Editing an antibody Fv against the RQC P-site tRNA stabilizing factor

The target was the RQC P-site tRNA stabilizing factor from Bacillota, or possibly one domain of it: MRIDKFLKVSRLVKRRPIAKEMADQGRIKVNGRVVKSSYDVKVGDVIEVGYGKRQIKAKVRNIRETTKKSEASELYELID

The starting binder was this antibody Fv: VH: EVQLVQSGAEVKKPGSSVKVSCKASGGTPSFYIYSWVRQAPGQGLEWMGGILRIDDEPNYAQKFQGRVTITADESTSTAYMELSSLRSEDTAVYYCAREDIPFPDFDEESWGQGTLVTVSS VL: NFMLTQPHSVSESPGKTVTISCTRSSGNKIGNSVYWYQQRPGSAPTTVIYRNDKRSSGVPDRFSGSIDSSSNSASLTISGLKTEDEADYYCQSGDYRTNTDVFGGGTKLTVL

Backbone model:
Amino acid sequence: MRIDKFLKVSRLVKRRPIAKEMADQGRIKVNGRVVKSSYDVKVGDVIEVGYGKRQIKAKVRNIRETTKKSEASELYELID
Amino acid sequence: EVQLVQSGAEVKKPGSSVKVSCKASGGTPSFYIYSWVRQAPGQGLEWMGGILRIDDEPNYAQKFQGRVTITADESTSTAYMELSSLRSEDTAVYYCAREDIPFPDFDEESWGQGTLVTVSS
Amino acid sequence: NFMLTQPHSVSESPGKTVTISCTRSSGNKIGNSVYWYQQRPGSAPTTVIYRNDKRSSGVPDRFSGSIDSSSNSASLTISGLKTEDEADYYCQSGDYRTNTDVFGGGTKLTVL
């Protein structure tokens, strides 16, 4: 799954165009490396994403297509 | 450096609305976030809501949900906060702030001078 | 919803060091999105620390921010205290799930 879609589906980023723009600006890292919006997300990946007050670090737990807000948090684990 | 200039002080009656403007000058960020923060006399800072440039979809504190509307106009570099159904407890100084997020990870936040809104009968 | 708890007031002598705590009450851990603000009487707030530990432009290096994950708290530390540091200090943190922010209750710093 593309990281821009994963970020939207997991609700770590509100909208997919925001995730694409953040990636284009080099603001998304996976396993410590800057990635493009097309990066193929894997279970166990550590994603760093955010801007300003919305900075987060999350470990990917599951990759699936979901539309429910209540299920979005099952896709990742927040880490420090 | 970014400068934020807010509209002038207002006196309002209960039940009315107020719309405060916040005009930005300077800065050419890839992203920016406007935030609206109020401070009642003798009280602390209270976050009301914010809006991201790209999204145009605002986020509001639960307390203000349904009474506050936050918008931004890119063509004029101006953000707006409108608070409806005013009460005496809405008497406060209203601040805008803008966080400019240029590439790479270098953030800068500027504050407006504040706008006193007095709600009295 | 969560709360950020700060001491109501702190005081210390010029030249000494003070630490102002900011503790998140519940929910997710205090992350990398903590901001610190200084407000002098009659003035607008200014941002002194962003993203936990980064100083805003023009802020002296005697101001520092830190996170303690074990106590779910952030701290603002001011070393070499000066009388001009006398102000109210607020922490702020976000909730990434709701895209909302919360301010702490504020701390009045007195420099005796």

The site took in a target helix carrying I18, E21, M22 and Q25, the loops on either side (L12 to R15, G26 and R27), a loop from Y51 to Q55, and the C-terminal L78 to D80. Target residues have no prefix here, while H: and L: mark the binder's heavy and light chains. Numbering is sequential along each chain and follows no antibody scheme. At the start, the heavy chain covered the helix, the light chain reached toward the C-terminus, and the two met around K53.

All structures and effects described here were computed, and none was measured in an experiment. Each mutant was made from the best design so far, called the parent, and compared with it.

1. With L:T100Q installed in CDR-L3, the Fv was predicted to be an equivalent binder. Threonine had only grazed R54, and the longer glutamine did the same. Elsewhere, R27 gained a salt bridge with H:D107 but lost its packing with H:F31 and its hydrogen bond to the H:I101 backbone, while H:E99 came off G52. The edited side chain seemed peripheral, and the parent was kept.

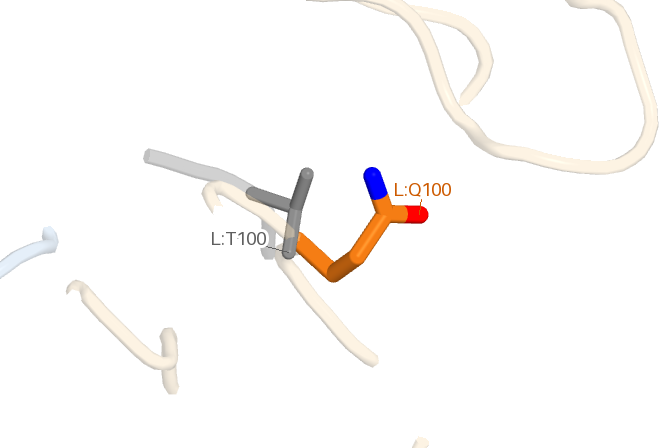
L:T100Q with the old binder laid onto the new pose, the old side chain gray and the new one orange; target residues, blue in the close-ups, are too distant to be drawn here. Here and below, any dashes link polar atoms that lie close in one sampled model; the text counts only contacts that most of the models share.

2. There was reason to expect that H:E99W, in CDR-H3, made binding weaker. Glutamate had rested against G52 and formed a salt bridge with K53. The mutant could not be placed reliably on the target, so its contacts were unknown. Trading a charge partner for a bulky neutral ring was a plausible cause, and the edit was dropped.

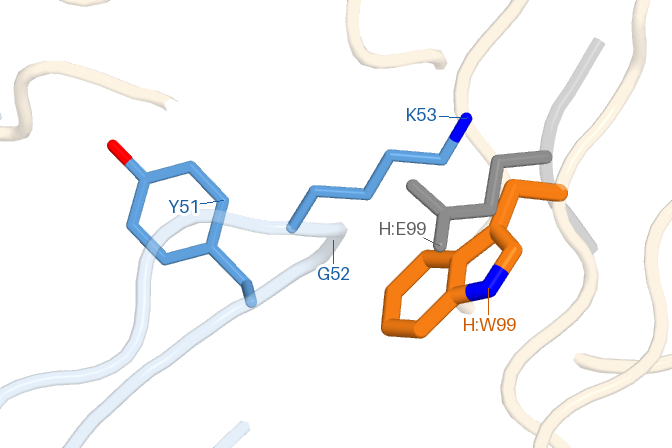
H:E99W with target residues Y51, G52 and K53.

3. Carrying H:I101M in CDR-H3, the Fv was modelled as binding the target far more readily. Isoleucine had packed against R27, Y51 and G52, whereas methionine packed only against Y51 and kept the hydrogen bond from its backbone to R27. New hydrogen bonds joined the H:E57 backbone to K14 and L:S33 to the G52 backbone, though H:F31 lost M22 and H:E99 lost G52. A flexible, unbranched side chain may have let the surrounding loops settle better, but the contacts alone did not explain so large a gain. This mutant became the parent.

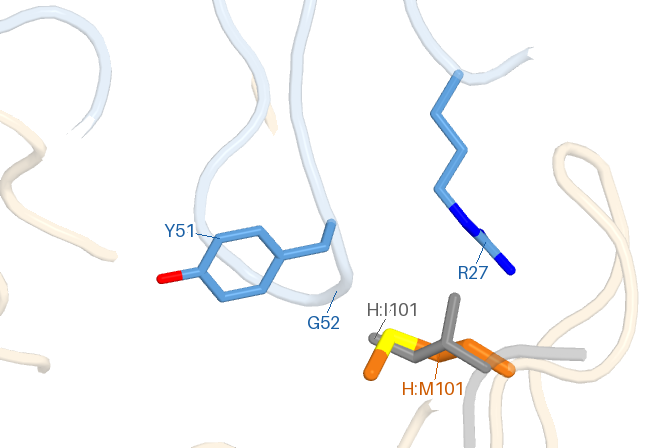
H:I101M with target residues R27, Y51 and G52.

4. With L:G31S in CDR-L1, the computed result was a binder about as good as the parent. Glycine had made no lasting target contact, and serine merely brushed Q55. H:F31 also regained M22. There appeared to be room for a small side chain but little for it to hold, so the parent stayed.

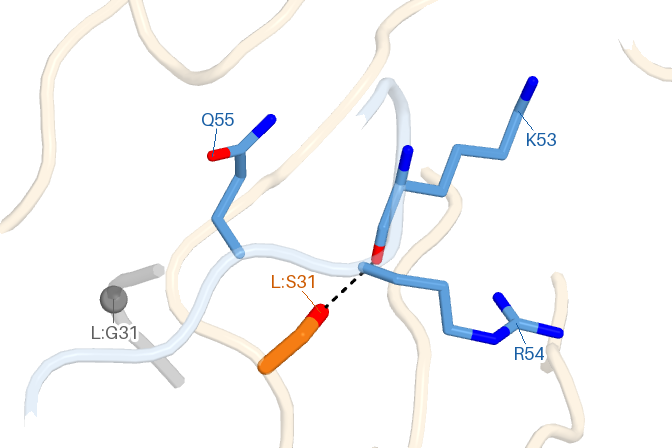
L:G31S near target residues K53, R54 and Q55, with the old binder laid onto the new pose.

5. L:S33D, also in CDR-L1, was expected to weaken binding. Serine had hydrogen-bonded to the G52 backbone and lain against K53 and Q55, while aspartate kept only the K53 packing. Elsewhere, H:F31 picked up M22 and H:R53 formed a salt bridge with E21, but L:Y96 left L12. A charged aspartate side chain cannot donate a hydrogen bond to a backbone carbonyl, which probably mattered more than having a lysine nearby. Serine was retained.

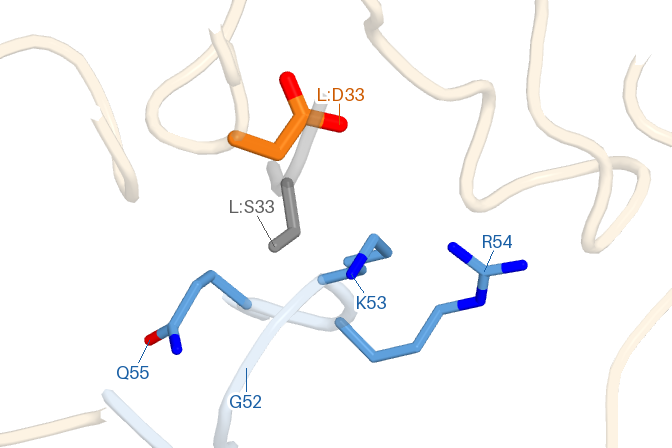
L:S33D with target residues G52, K53, R54 and Q55.

6. Given H:E109R in CDR-H3, the Fv was predicted to bind far less readily. The original glutamate had formed a salt bridge with K53, and no trustworthy pose emerged for the arginine mutant. The likely trouble was a long, positively charged side chain where the target's lysine had to sit, though that remained an inference. The parent was unchanged.

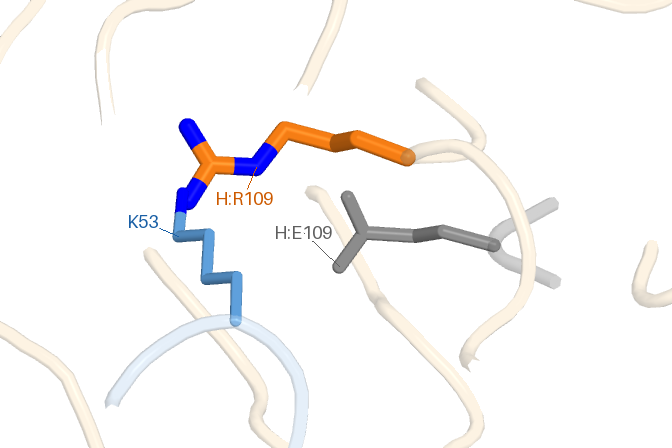
H:E109R with target residue K53.

7. With H:F31T installed in CDR-H1, the model gave an inferior binder. Phenylalanine had spread across E21, Q25, R27 and Y51, spanning the helix and the adjacent loop. Threonine kept Y51 and hydrogen-bonded to E21. H:D105 gained a salt bridge with K29, but the H:S30 bond to Q25, the H:E57 backbone bond to K14 and the L:Y96 packing on L12 disappeared. A small polar group apparently could not replace the ring's broad surface, and the edit was discarded.

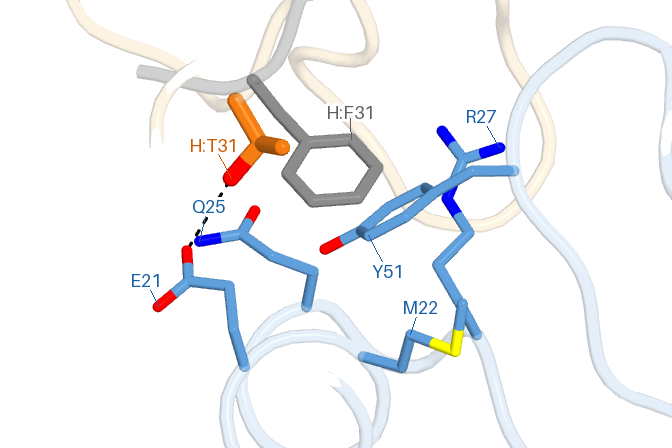
H:F31T with target residues E21, M22, Q25, R27 and Y51.

8. There was reason to expect that H:E109D, in CDR-H3, made binding neither stronger nor weaker. The shorter acid lost the K53 salt bridge and had no consistent target contact, while L:Y37 gained a hydrogen bond to K53 and H:F31 touched M22. That salt bridge therefore looked replaceable, suggesting that arginine had suffered from its own charge or bulk more than from the missing bridge. The parent kept glutamate.

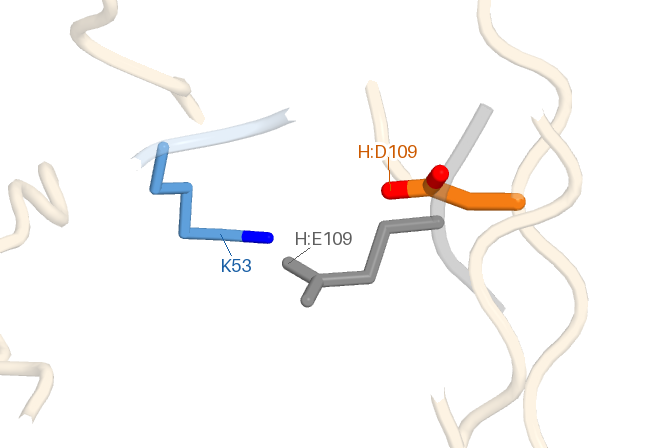
H:E109D with target residue K53.

9. Bearing H:P104W in CDR-H3, the Fv was computed to bind much less readily. Proline and tryptophan both packed against G26 and R27, and the only contact lost was the L:S33 hydrogen bond to the G52 backbone. That hardly accounted for such a large drop. Proline restricts the backbone and may have held the loop in a useful shape, or the indole may have been too large. The edit was not carried forward.

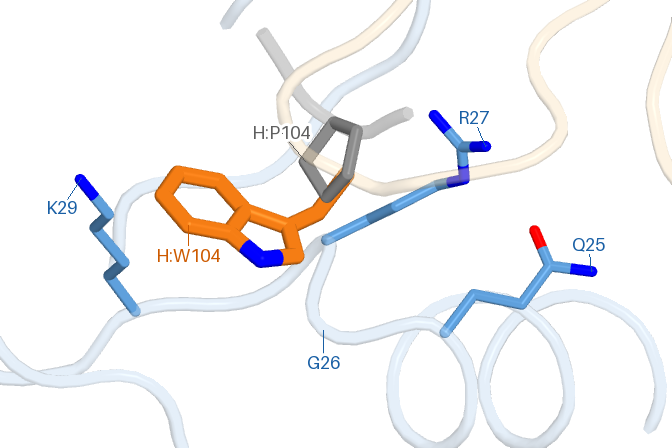
H:P104W with target residues Q25, G26, R27 and K29.

10. With L:Y96W in CDR-L3, the Fv was predicted to roughly match the parent. Tyrosine had packed against L12 and I56. Tryptophan preserved those contacts and added a hydrogen bond to the L12 backbone. Either aromatic ring seemed to serve on this hydrophobic patch, and the added bond brought no clear benefit, so the parent stayed.

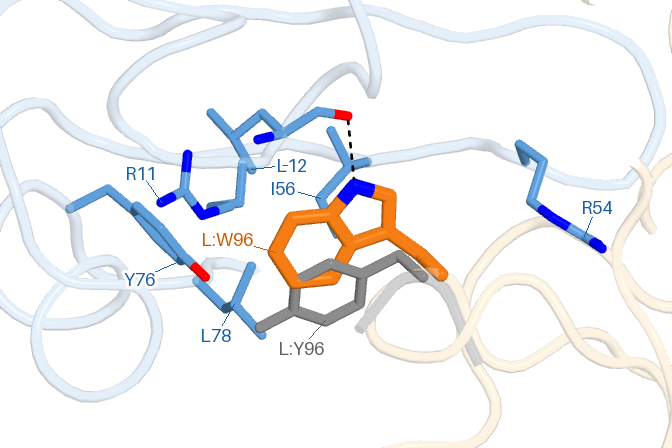
L:Y96W with target residues R11, L12, R54, I56, Y76 and L78.

11. L:S33N, in CDR-L1, was expected to leave binding strength about the same. Like serine, asparagine lay against K53 and Q55 and hydrogen-bonded to the target backbone, although at K53 instead of G52. H:F31 also gained M22. Asparagine is close to aspartate in size but is neutral and can donate hydrogen bonds, which supported the idea that this position preferred a neutral donor. The parent was kept.

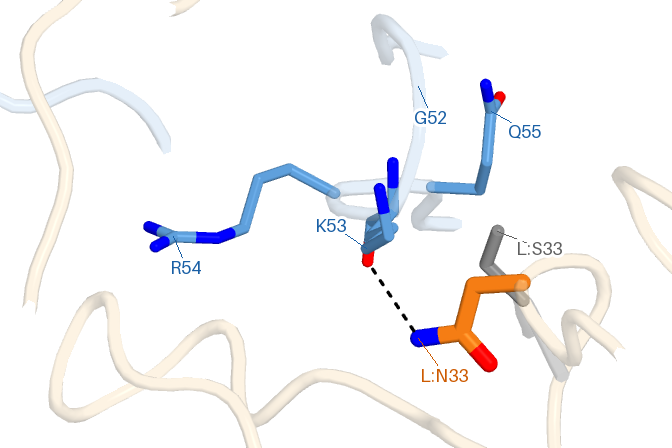
L:S33N with target residues G52, K53, R54 and Q55.

12. Carrying H:F31Y in CDR-H1, the Fv was modelled as binding less readily. Tyrosine still packed on E21, Q25 and Y51 and added hydrogen bonds to E21 and Q25, but it lost R27. H:I54 gained packing on Y51, L:R51 gained packing on G52, and L:Y35 bonded to the K53 backbone. Against that, H:S30 lost its bond to Q25, the H:E57 backbone lost K14, and L:D101 came off K53. Accommodating the hydroxyl may have shifted the interface at a net cost, and phenylalanine stayed.

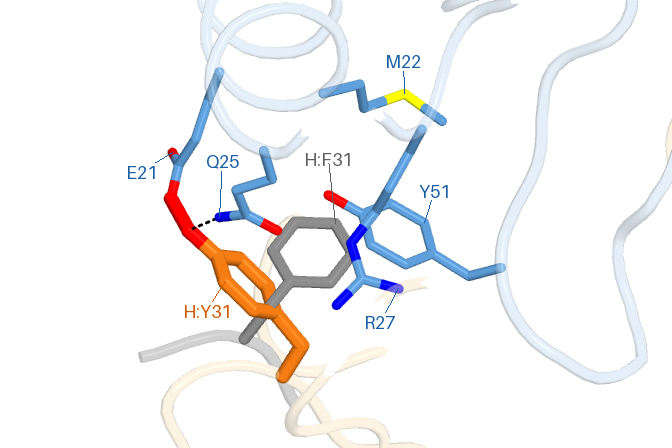
H:F31Y with target residues E21, M22, Q25, R27 and Y51.

13. With L:N32Q installed in CDR-L1, the prediction was an equivalent binder. Asparagine had skimmed Q55 and K57, and glutamine skimmed Q55 and D80. Lengthening the amide side chain apparently just exchanged one faint contact for another at the rim of the site. The parent was unchanged.

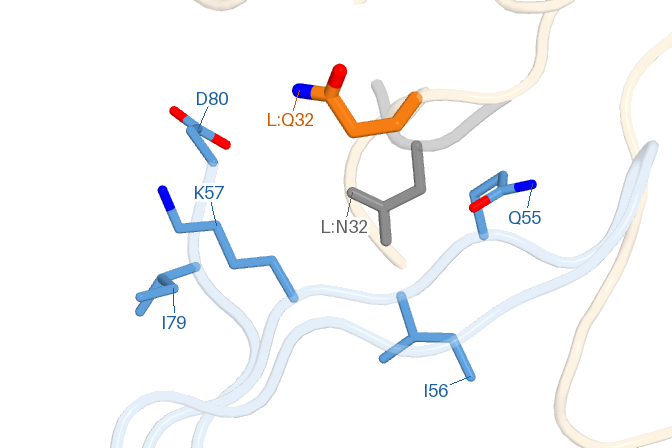
L:N32Q with target residues Q55, I56, K57, I79 and D80.

14. There was reason to expect weaker binding from L:Y35T, in CDR-L1. Tyrosine had pressed against G52 and K53, whereas threonine reached only K53. H:E99 lost its K53 salt bridge and instead touched G52 and bonded to the K53 backbone. L:S33 lost both its bond to the G52 backbone and its K53 packing, while H:R53 gained a salt bridge with E21. The ring probably formed a wall that held the target's lysine among its partners. The edit was dropped.

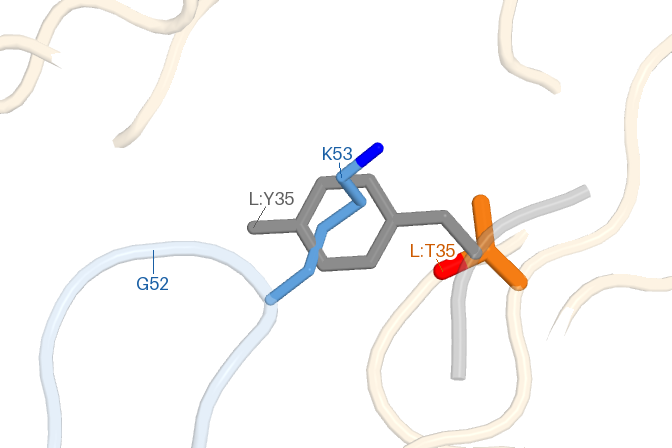
L:Y35T with target residues G52 and K53.

15. Given L:Y96R in CDR-L3, the Fv was predicted to bind the target more readily. Tyrosine's packing on L12 and I56 gave way to hydrogen bonds from arginine to the backbones of Q55 and I79. The heavy chain adjusted too: H:S30 switched from Q25 to E21, H:F31 gained M22, and the H:Y32 backbone bonded to Y51, while H:I54 lost E21 and H:D55 lost a salt bridge with K14. Arginine's length and donor groups probably let it reach carbonyls that neither aromatic residue had engaged. This mutant, which also carried H:I101M, became the parent.

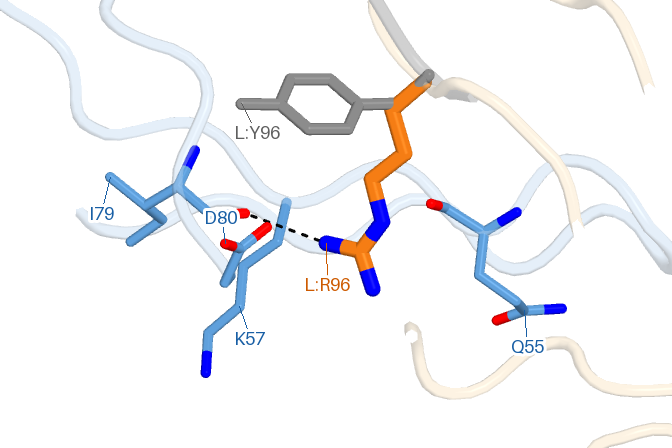
L:Y96R near target residues Q55, K57, I79 and D80, with the old binder laid onto the new pose.

16. With H:E99L in CDR-H3, the model gave a far inferior binder. In this parent, glutamate had packed on G52, hydrogen-bonded to the K53 backbone and formed a salt bridge with the K53 side chain. Leucine offered only packing on G52 and K53. L:Y37 and L:Q92 picked up hydrogen bonds to K53, but H:Y32 and H:I33 lost their contacts with Y51, and H:L52 lost R54. Together with the tryptophan result, this suggested that the position needed its carboxylate. Glutamate was retained.

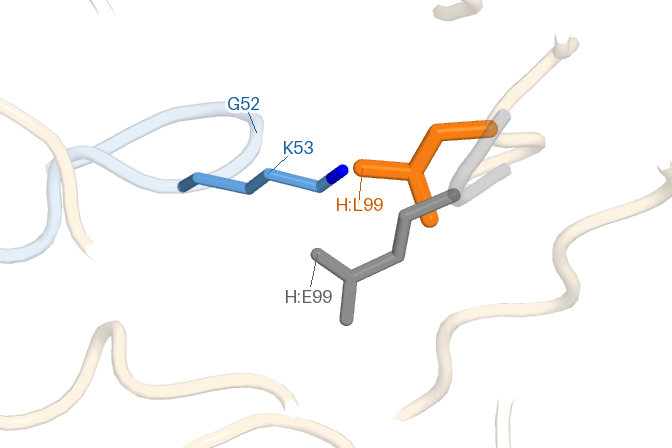
H:E99L with target residues G52 and K53.

17. H:F31L, in CDR-H1, was expected to make binding weaker. Phenylalanine had covered E21, M22, Q25, R27 and Y51. Leucine held R27 and Y51 but let go of the helix, and H:I54 lost M22 as well. Hydrophobicity alone seemed insufficient without the reach and flat face of the ring, so the parent stayed.

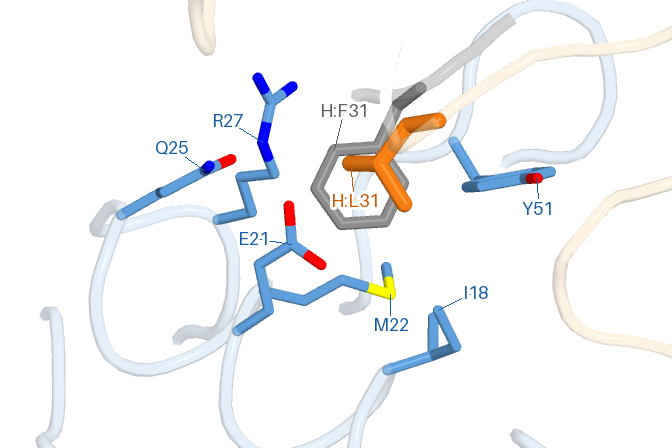
H:F31L with target residues I18, E21, M22, Q25, R27 and Y51.

The best design overall was mutant 15, combining H:I101M and L:Y96R. It was predicted to bind far better than the starting Fv, and its interface was modelled with confidence.

Its sequence was: VH: EVQLVQSGAEVKKPGSSVKVSCKASGGTPSFYIYSWVRQAPGQGLEWMGGILRIDDEPNYAQKFQGRVTITADESTSTAYMELSSLRSEDTAVYYCAREDMPFPDFDEESWGQGTLVTVSS VL: NFMLTQPHSVSESPGKTVTISCTRSSGNKIGNSVYWYQQRPGSAPTTVIYRNDKRSSGVPDRFSGSIDSSSNSASLTISGLKTEDEADYYCQSGDRRTNTDVFGGGTKLTVL

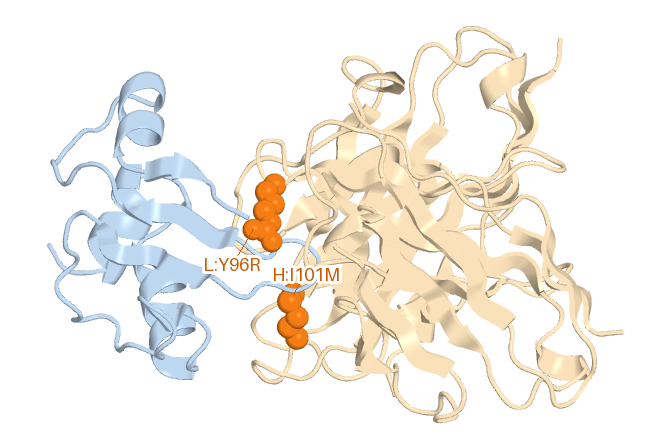
The whole final complex, with the target pale blue, the binder pale orange and the side chains that differ from the start shown as orange spheres.

The predictions favored a binder that enclosed the target's K53, with glutamate at H:99, a tyrosine ring at L:35, and a small neutral donor, serine or asparagine, at L:33. Either acid served at H:109. They disfavored hydrophobic replacements at H:99, arginine at H:109, aspartate at L:33 and shrinking L:35 to threonine.

Around the helix, R27 and Y51, they favored phenylalanine at H:31 over threonine, leucine or even tyrosine, flexible methionine over isoleucine at H:101, and proline over bulky tryptophan at H:104. Toward the target's C-terminus, they favored arginine at L:96, long enough to bond to the Q55 and I79 backbones. Modest polar edits at the rim positions L:31, L:32 and L:100 changed little, and a new hydrogen bond was no guarantee of better predicted binding.